Tuning a Minibinder Against a Bacterial DUF2513 Protein

This site on a bacterial DUF2513 domain-containing protein poses a mixed chemical problem. A loop bearing an arginine and two aspartates lies beside strands that expose aliphatic side chains, so a binder must accommodate both charge and nonpolar surface.

Target sequence: MKRDLDLVRKILLAIEAMVNGRVDCDIEIPGFTKDQIGYHVFLMGQAGLLKVVDITDLDSKSPQAAPIHLTWAGHEFLDASKDEGLWSKAKSKVIKPAGGVAFDVLLEWLKAEVKQRIGL

Starting binder, 64 residues: SMAARFKPFKEQALKEAFAWARRKGLSFEETKRKVKYLVKITKALFAQGRPEEAYEFKRRYLSR

Modelled complex:
Amino acid sequence: MKRDLDLVRKILLAIEAMVNGRVDCDIEIPGFTKDQIGYHVFLMGQAGLLKVVDITDLDSKSPQAAPIHLTWAGHEFLDASKDEGLWSKAKSKVIKPAGGVAFDVLLEWLKAEVKQRIGL
Amino acid sequence: SMAARFKPFKEQALKEAFAWARRKGLSFEETKRKVKYLVKITKALFAQGRPEEAYEFKRRYLSR
Repeated sequence: MKRDLDLVRKILLAIEAMVNGRVDCDIEIPGFTKDQIGYHVFLMGQAGLLKVVDITDLDSKSPQAAPIHLTWAGHEFLDASKDEGLWSKAKSKVIKPAGGVAFDVLLEWLKAEVKQRIGL
Repeated sequence: SMAARFKPFKEQALKEAFAWARRKGLSFEETKRKVKYLVKITKALFAQGRPEEAYEFKRRYLSR
């Protein structure tokens, strides 16, 4: 199962939209299966973007997790990804030239670009 | 076993969650989604030997 960075963005958006900053139902995103979403949530927990609970069972085809809430780093990633200029720059300068990119590399690149952009 | 301990927890959690959903005025479909999610998370926590965290999650989840 391939990582989809637009799915990562959409998961973060869906969680941010939830009242009280806590996930209170399964996330449904048009065009993506529950297995894809659960796998991405598992990876996002490893990357420190979300607090998660591992829900992998005997029937799971891939590692699965359920989200609890965004972390500070998750909010930073989401905010950076909302900037169309930064996201387009990430796609053209980091993701496309590499034919994909390590998630940690993209995350660190976005954090650095946000810091530079706000005049630090 | 944690499975045996989850059964009475789930029975009580369902009673509390449906009463909570009624107080909040949730639709039938919203109630289904939210109760299903509560059960999913708390079941996973029990299965991982973390029942005290399941009780705390339920408390916070239903305090909204």

The binder's second helix lay across the target's R22–D26 loop and strand residues V53 and A66, while its third helix approached the loop. Nothing was measured: all structures and outcomes here came from computational prediction. Every mutation was made in the binder, on the current lead, meaning the best design up to that point.

Trial 1. Q48->F replaced a helix 2 glutamine that hydrogen-bonded to the backbone of target D54. The variant was predicted to bind worse, and the starting design remained the current lead. No reliable binding mode emerged, perhaps because phenylalanine cannot supply that hydrogen bond.

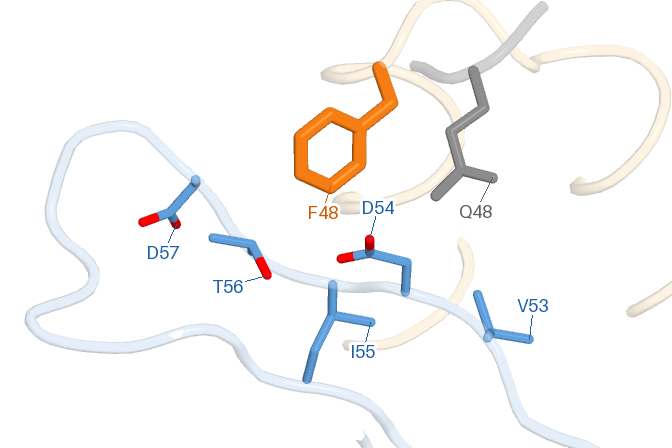
Q48->F beside target V53, D54 and I55, with the old side chain gray, the new one orange and target residues blue. Throughout, dashed lines are the polar contacts of just the one model drawn; the text goes by what most predictions agree on, which may be fewer bonds.

Trial 2. A44->W enlarged a helix 2 residue that grazed target V53, D54 and I55, while R64->K changed the terminal arginine lying against the similarly charged target R22. The pair was expected to reduce affinity and was dropped. The complex could not be modelled confidently; tryptophan may have crowded the strand, but the two effects were inseparable.

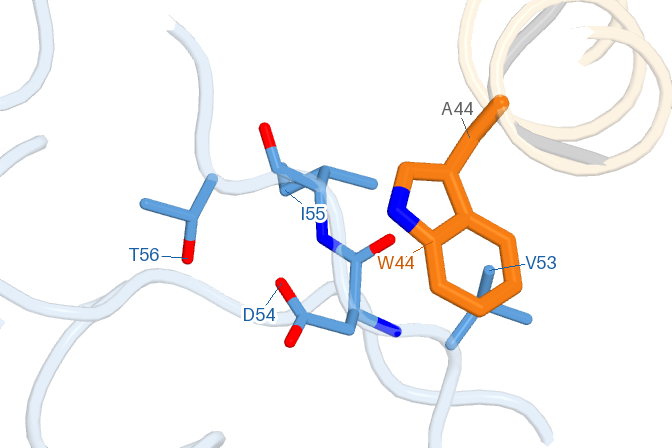
A44->W near target V53, D54 and I55, overlaid on the earlier design's pose.

Trial 3. Y37->E changed a helix 2 tyrosine that rested on target V23, D24, C25, D26 and A66 and hydrogen-bonded to the P67 backbone. This design was expected to be a weaker binder and was set aside. Its placement was uncertain, plausibly because a broad ring had given way to a negative charge beside two aspartates.

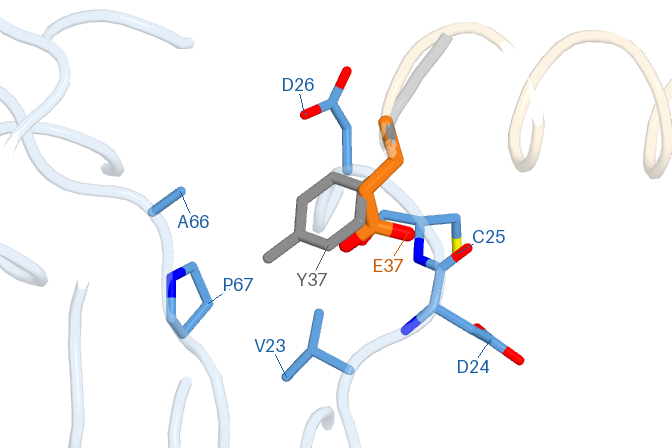
Y37->E near target V23–D26, A66 and P67, overlaid on the earlier design's pose.

Trial 4. I41->R put a long, charged side chain where a helix 2 isoleucine touched target V53. Binding was predicted to be worse, so the current lead stood. No dependable pose was found, suggesting that this nonpolar contact accommodates charge poorly.

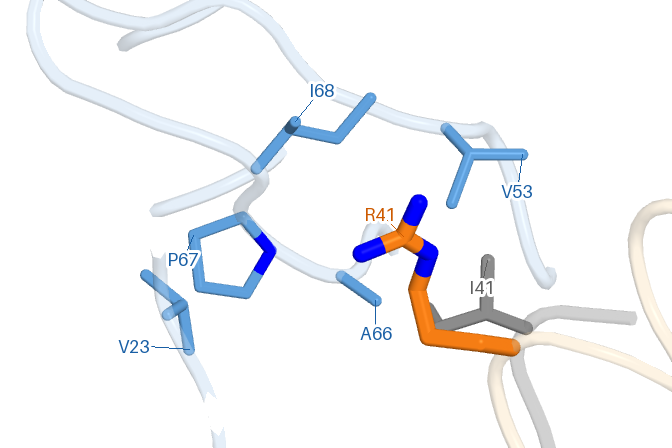
I41->R among target V53, A66 and I68.

Trial 5. I41->V shortened the same residue against target V53, and G49->K replaced a loop glycine with no persistent target contact. Together they were expected to enhance affinity, and both entered the current lead. V41 still touched V53, while K49 found no lasting partner. The contacts did not explain the gain, and neither mutation could be credited alone.

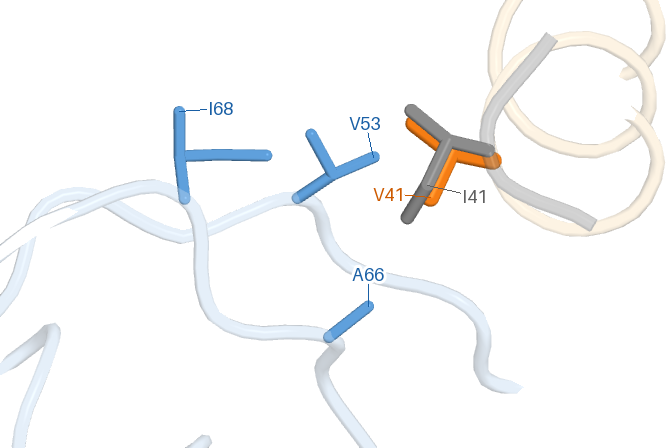
I41->V among target V53, A66 and I68.

Trial 6. Y37->F removed the hydroxyl from the ring that covered target V23–D26 and A66 and bonded to the P67 backbone. The variant was predicted to bind better and became the current lead. F37 retained the ring contacts, although the hydrogen bond disappeared, as did binder K34's packing against target D24. The hydroxyl may have cost more to strip of water than its bond repaid.

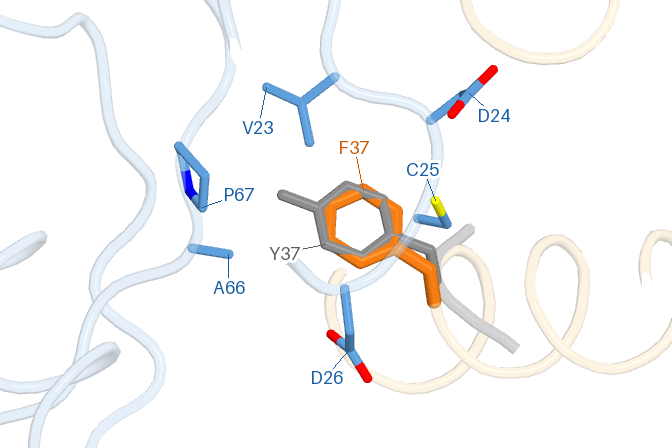
Y37->F against target V23–D26, A66 and P67.

Trial 7. F37->Q exchanged that ring on the target loop for an amide, and A44->T enlarged the alanine now resting on target I55. The result was expected to be a much weaker binder and was discarded. The model gave no trustworthy arrangement. Lost ring packing, crowding at position 44, or both could have been responsible.

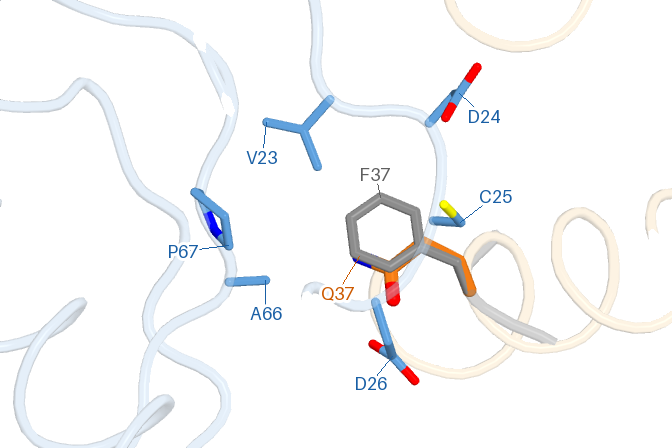
F37->Q near target V23–D26 and A66, overlaid on the earlier design's pose.

Trial 8. Y61->F altered a helix 3 tyrosine that lay against target D24 and hydrogen-bonded to its backbone. This mutation was expected to enhance affinity and was carried forward. F61 stayed against D24 without the bond, and binder K34 regained its packing there. Again, the ring seemed more useful than its hydroxyl.

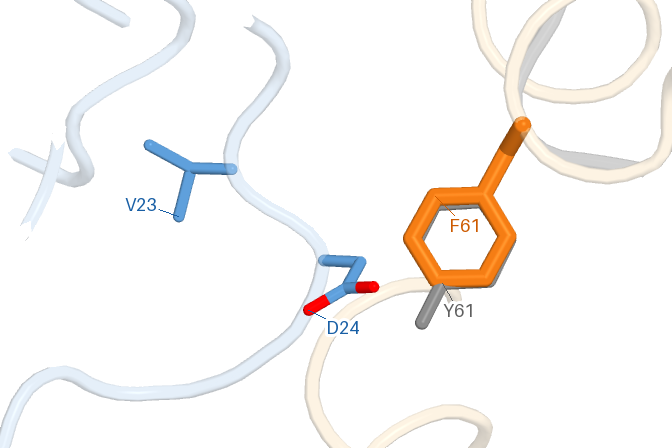
Y61->F beside target V23 and D24.

Trial 9. F61->E replaced the ring against target D24 with a carboxylate. The design was predicted to bind worse, and F61 stayed. E61 formed a salt bridge with target R22, but its contact with D24 vanished, along with the packing of binder K34 on D24 and binder F57 on target I68. One ion pair apparently could not offset those losses.

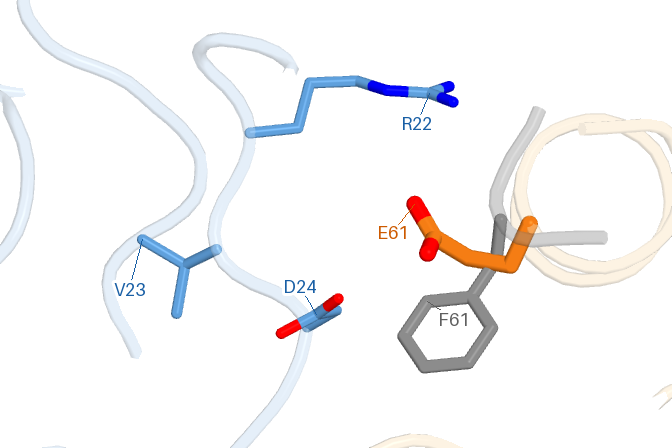
F61->E near target R22, V23 and D24.

Trial 10. F37->H introduced a smaller, polar ring where phenylalanine covered target V23–D26 and A66. A large reduction in affinity was expected, leaving the current lead unchanged. H37 hydrogen-bonded to D26 and touched D24 and C25, but no longer reached V23 or A66. Nonpolar coverage probably mattered more than the added bond.

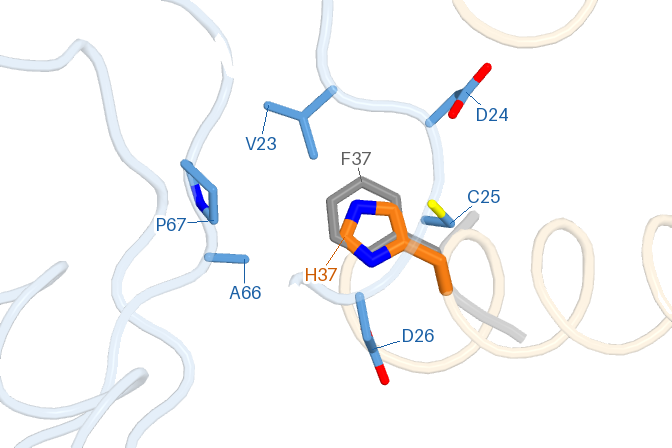
F37->H against target V23–D26 and A66.

Trial 11. F37->H, at the same loop contact, was combined with V41->L, which enlarged the residue touching target V53. This pair was predicted to bind far worse and was not kept. H37 contacted V23–C25 and bonded to D26, while L41 reached V53 and A66. Binder Q48 gained packing on target D54, and binder K40 lost it on target I55. Since histidine alone had fared badly, leucine's own effect remained unclear.

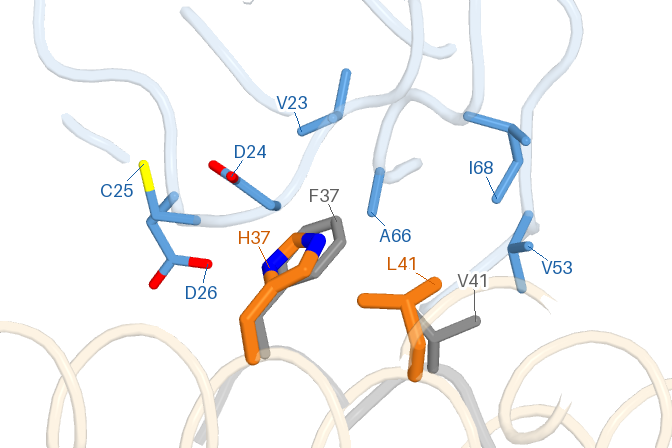
F37->H and V41->L near target V23–D26, V53 and A66.

Trial 12. V41->K placed a lysine at the contact with target V53. The variant was expected to be a far weaker binder, so valine was retained. As with arginine earlier, no credible pose resulted, reinforcing the inference that this spot disfavors long, positive side chains.

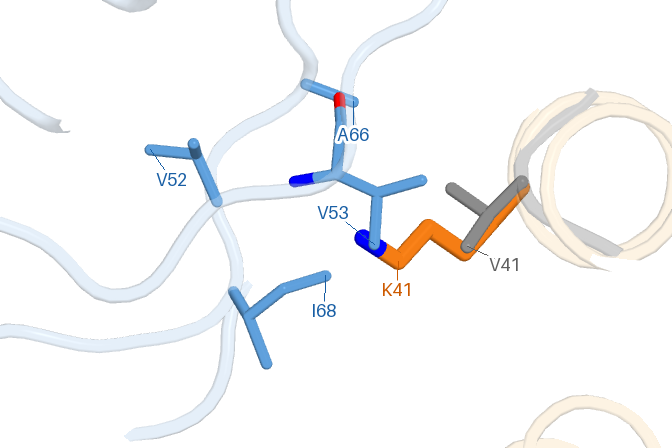
V41->K near target V53, A66 and I68, overlaid on the earlier design's pose.

Trial 13. A44->E changed only the alanine resting on target I55. It was expected to reduce affinity sharply and was rejected. The binder could not be placed with confidence. Glutamate may have been too large for the gap, or unwelcome near target D54.

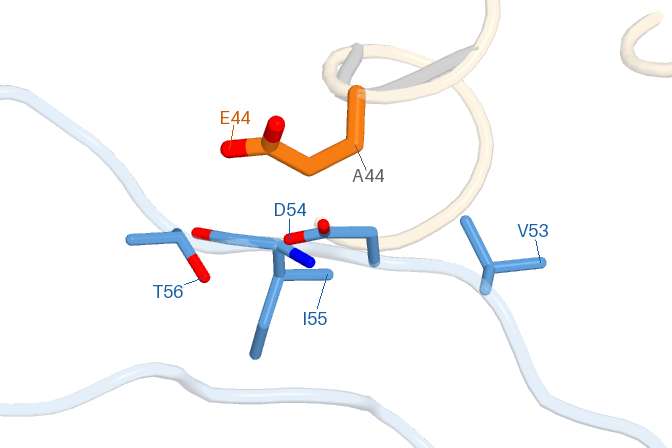
A44->E near target V53, D54 and I55, overlaid on the earlier design's pose.

Trial 14. F37->E put glutamate in place of the phenylalanine spanning target V23–D26 and A66. Much worse binding was predicted, and F37 remained. The pose was unreliable, as in trial 3, consistent with lost packing and repulsion from the loop's aspartates.

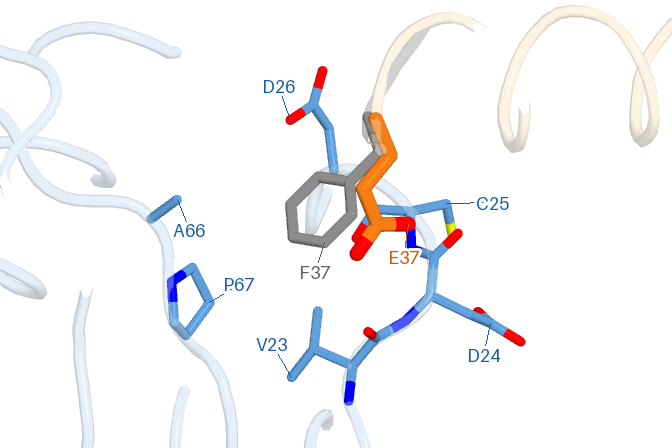
F37->E near target V23–D26 and A66, overlaid on the earlier design's pose.

Trial 15. F37->W enlarged the ring on the target loop, while R60->L replaced a helix 3 arginine that made a backbone hydrogen bond with target R22. The combination was predicted to bind far worse and was abandoned. W37 kept the ring contacts, added target P67 and bonded to the V23 backbone. L60 lay against R22, and binder K36 was no longer close to the like charge of target K34. These seemingly helpful changes did not explain the decline, which could not be assigned to either mutation.

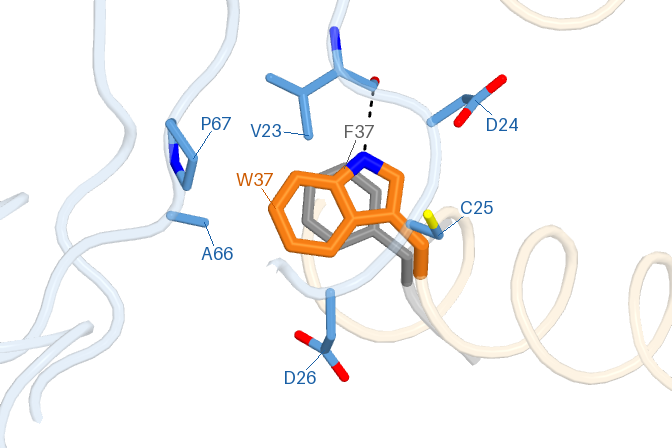
F37->W against target V23–D26, A66 and P67.

Trial 16. R60->E reversed the charge of the residue that shared that backbone hydrogen bond with target R22. The design was expected to be a stronger binder and became the current lead. E60 packed against R22 and formed a salt bridge with it, while binder R64 gained a hydrogen bond to the target V23 backbone. Unlike F61->E, this mutation paired with R22 without sacrificing a ring, which probably explains the difference.

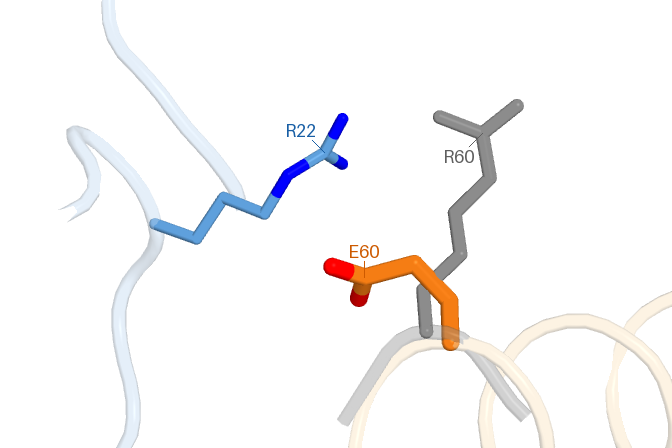
R60->E beside target R22.

Trial 17. K40->R changed a helix 2 lysine that formed a salt bridge with target D26 and leaned on target I55. Although conservative, the mutation was expected to reduce affinity greatly, and lysine was kept. R40 preserved the salt bridge but lost I55, suggesting that lysine's hydrocarbon chain mattered alongside its charge.

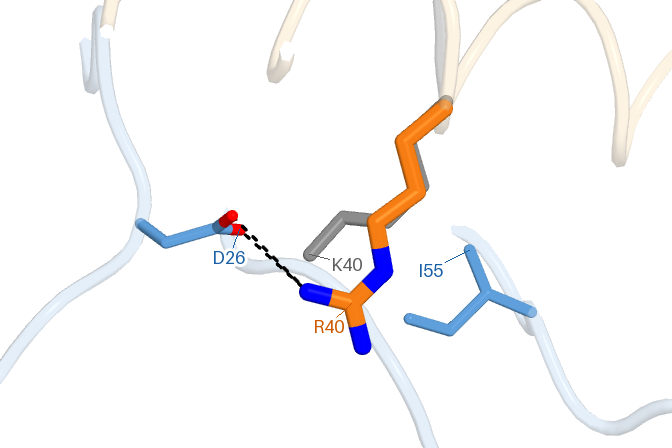
K40->R near target D26 and I55.

The best design overall came from trial 16 and carried Y37->F, I41->V, G49->K, R60->E and Y61->F. It had a confidently modelled interface and was predicted to bind far better than the starting design.

Final binder: SMAARFKPFKEQALKEAFAWARRKGLSFEETKRKVKFLVKVTKALFAQKRPEEAYEFKREFLSR

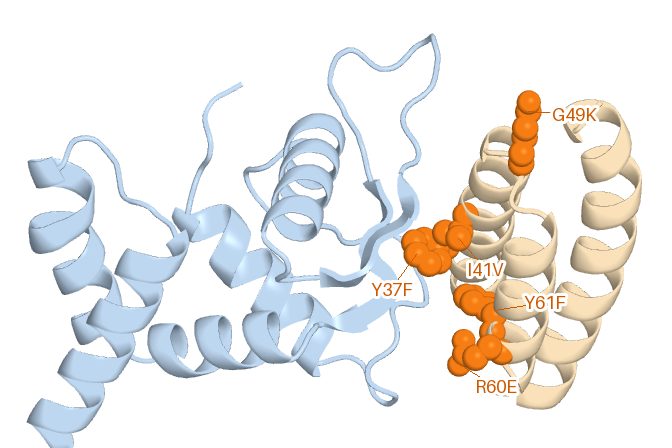
The final complex, with the target pale blue, the binder pale orange and side chains that differ from the start shown as orange spheres.

For this target, the predictions favor phenylalanine at binder position 37, covering target V23–D26 and A66, and at 61, against target D24. Along the strand, they favor a compact aliphatic residue at binder 41, alanine at 44 and hydrogen-bonding glutamine at 48. Around these, binder K34, K40 and E60 pair with target D24, D26 and R22, respectively, with K40 also covering I55. Binder L45, F57 and R64 add contacts with target V53, I68 and R22, though they were not tested individually.

The predictions argue against glutamate or histidine at binder 37, positive charge at 41, glutamate at 44 or 61, phenylalanine at 48 and arginine at 40. Larger residues at 44, and glutamine or tryptophan at 37, also warrant caution, although some were tested only in pairs. Overall, the models favor adding a polar contact only where existing packing survives.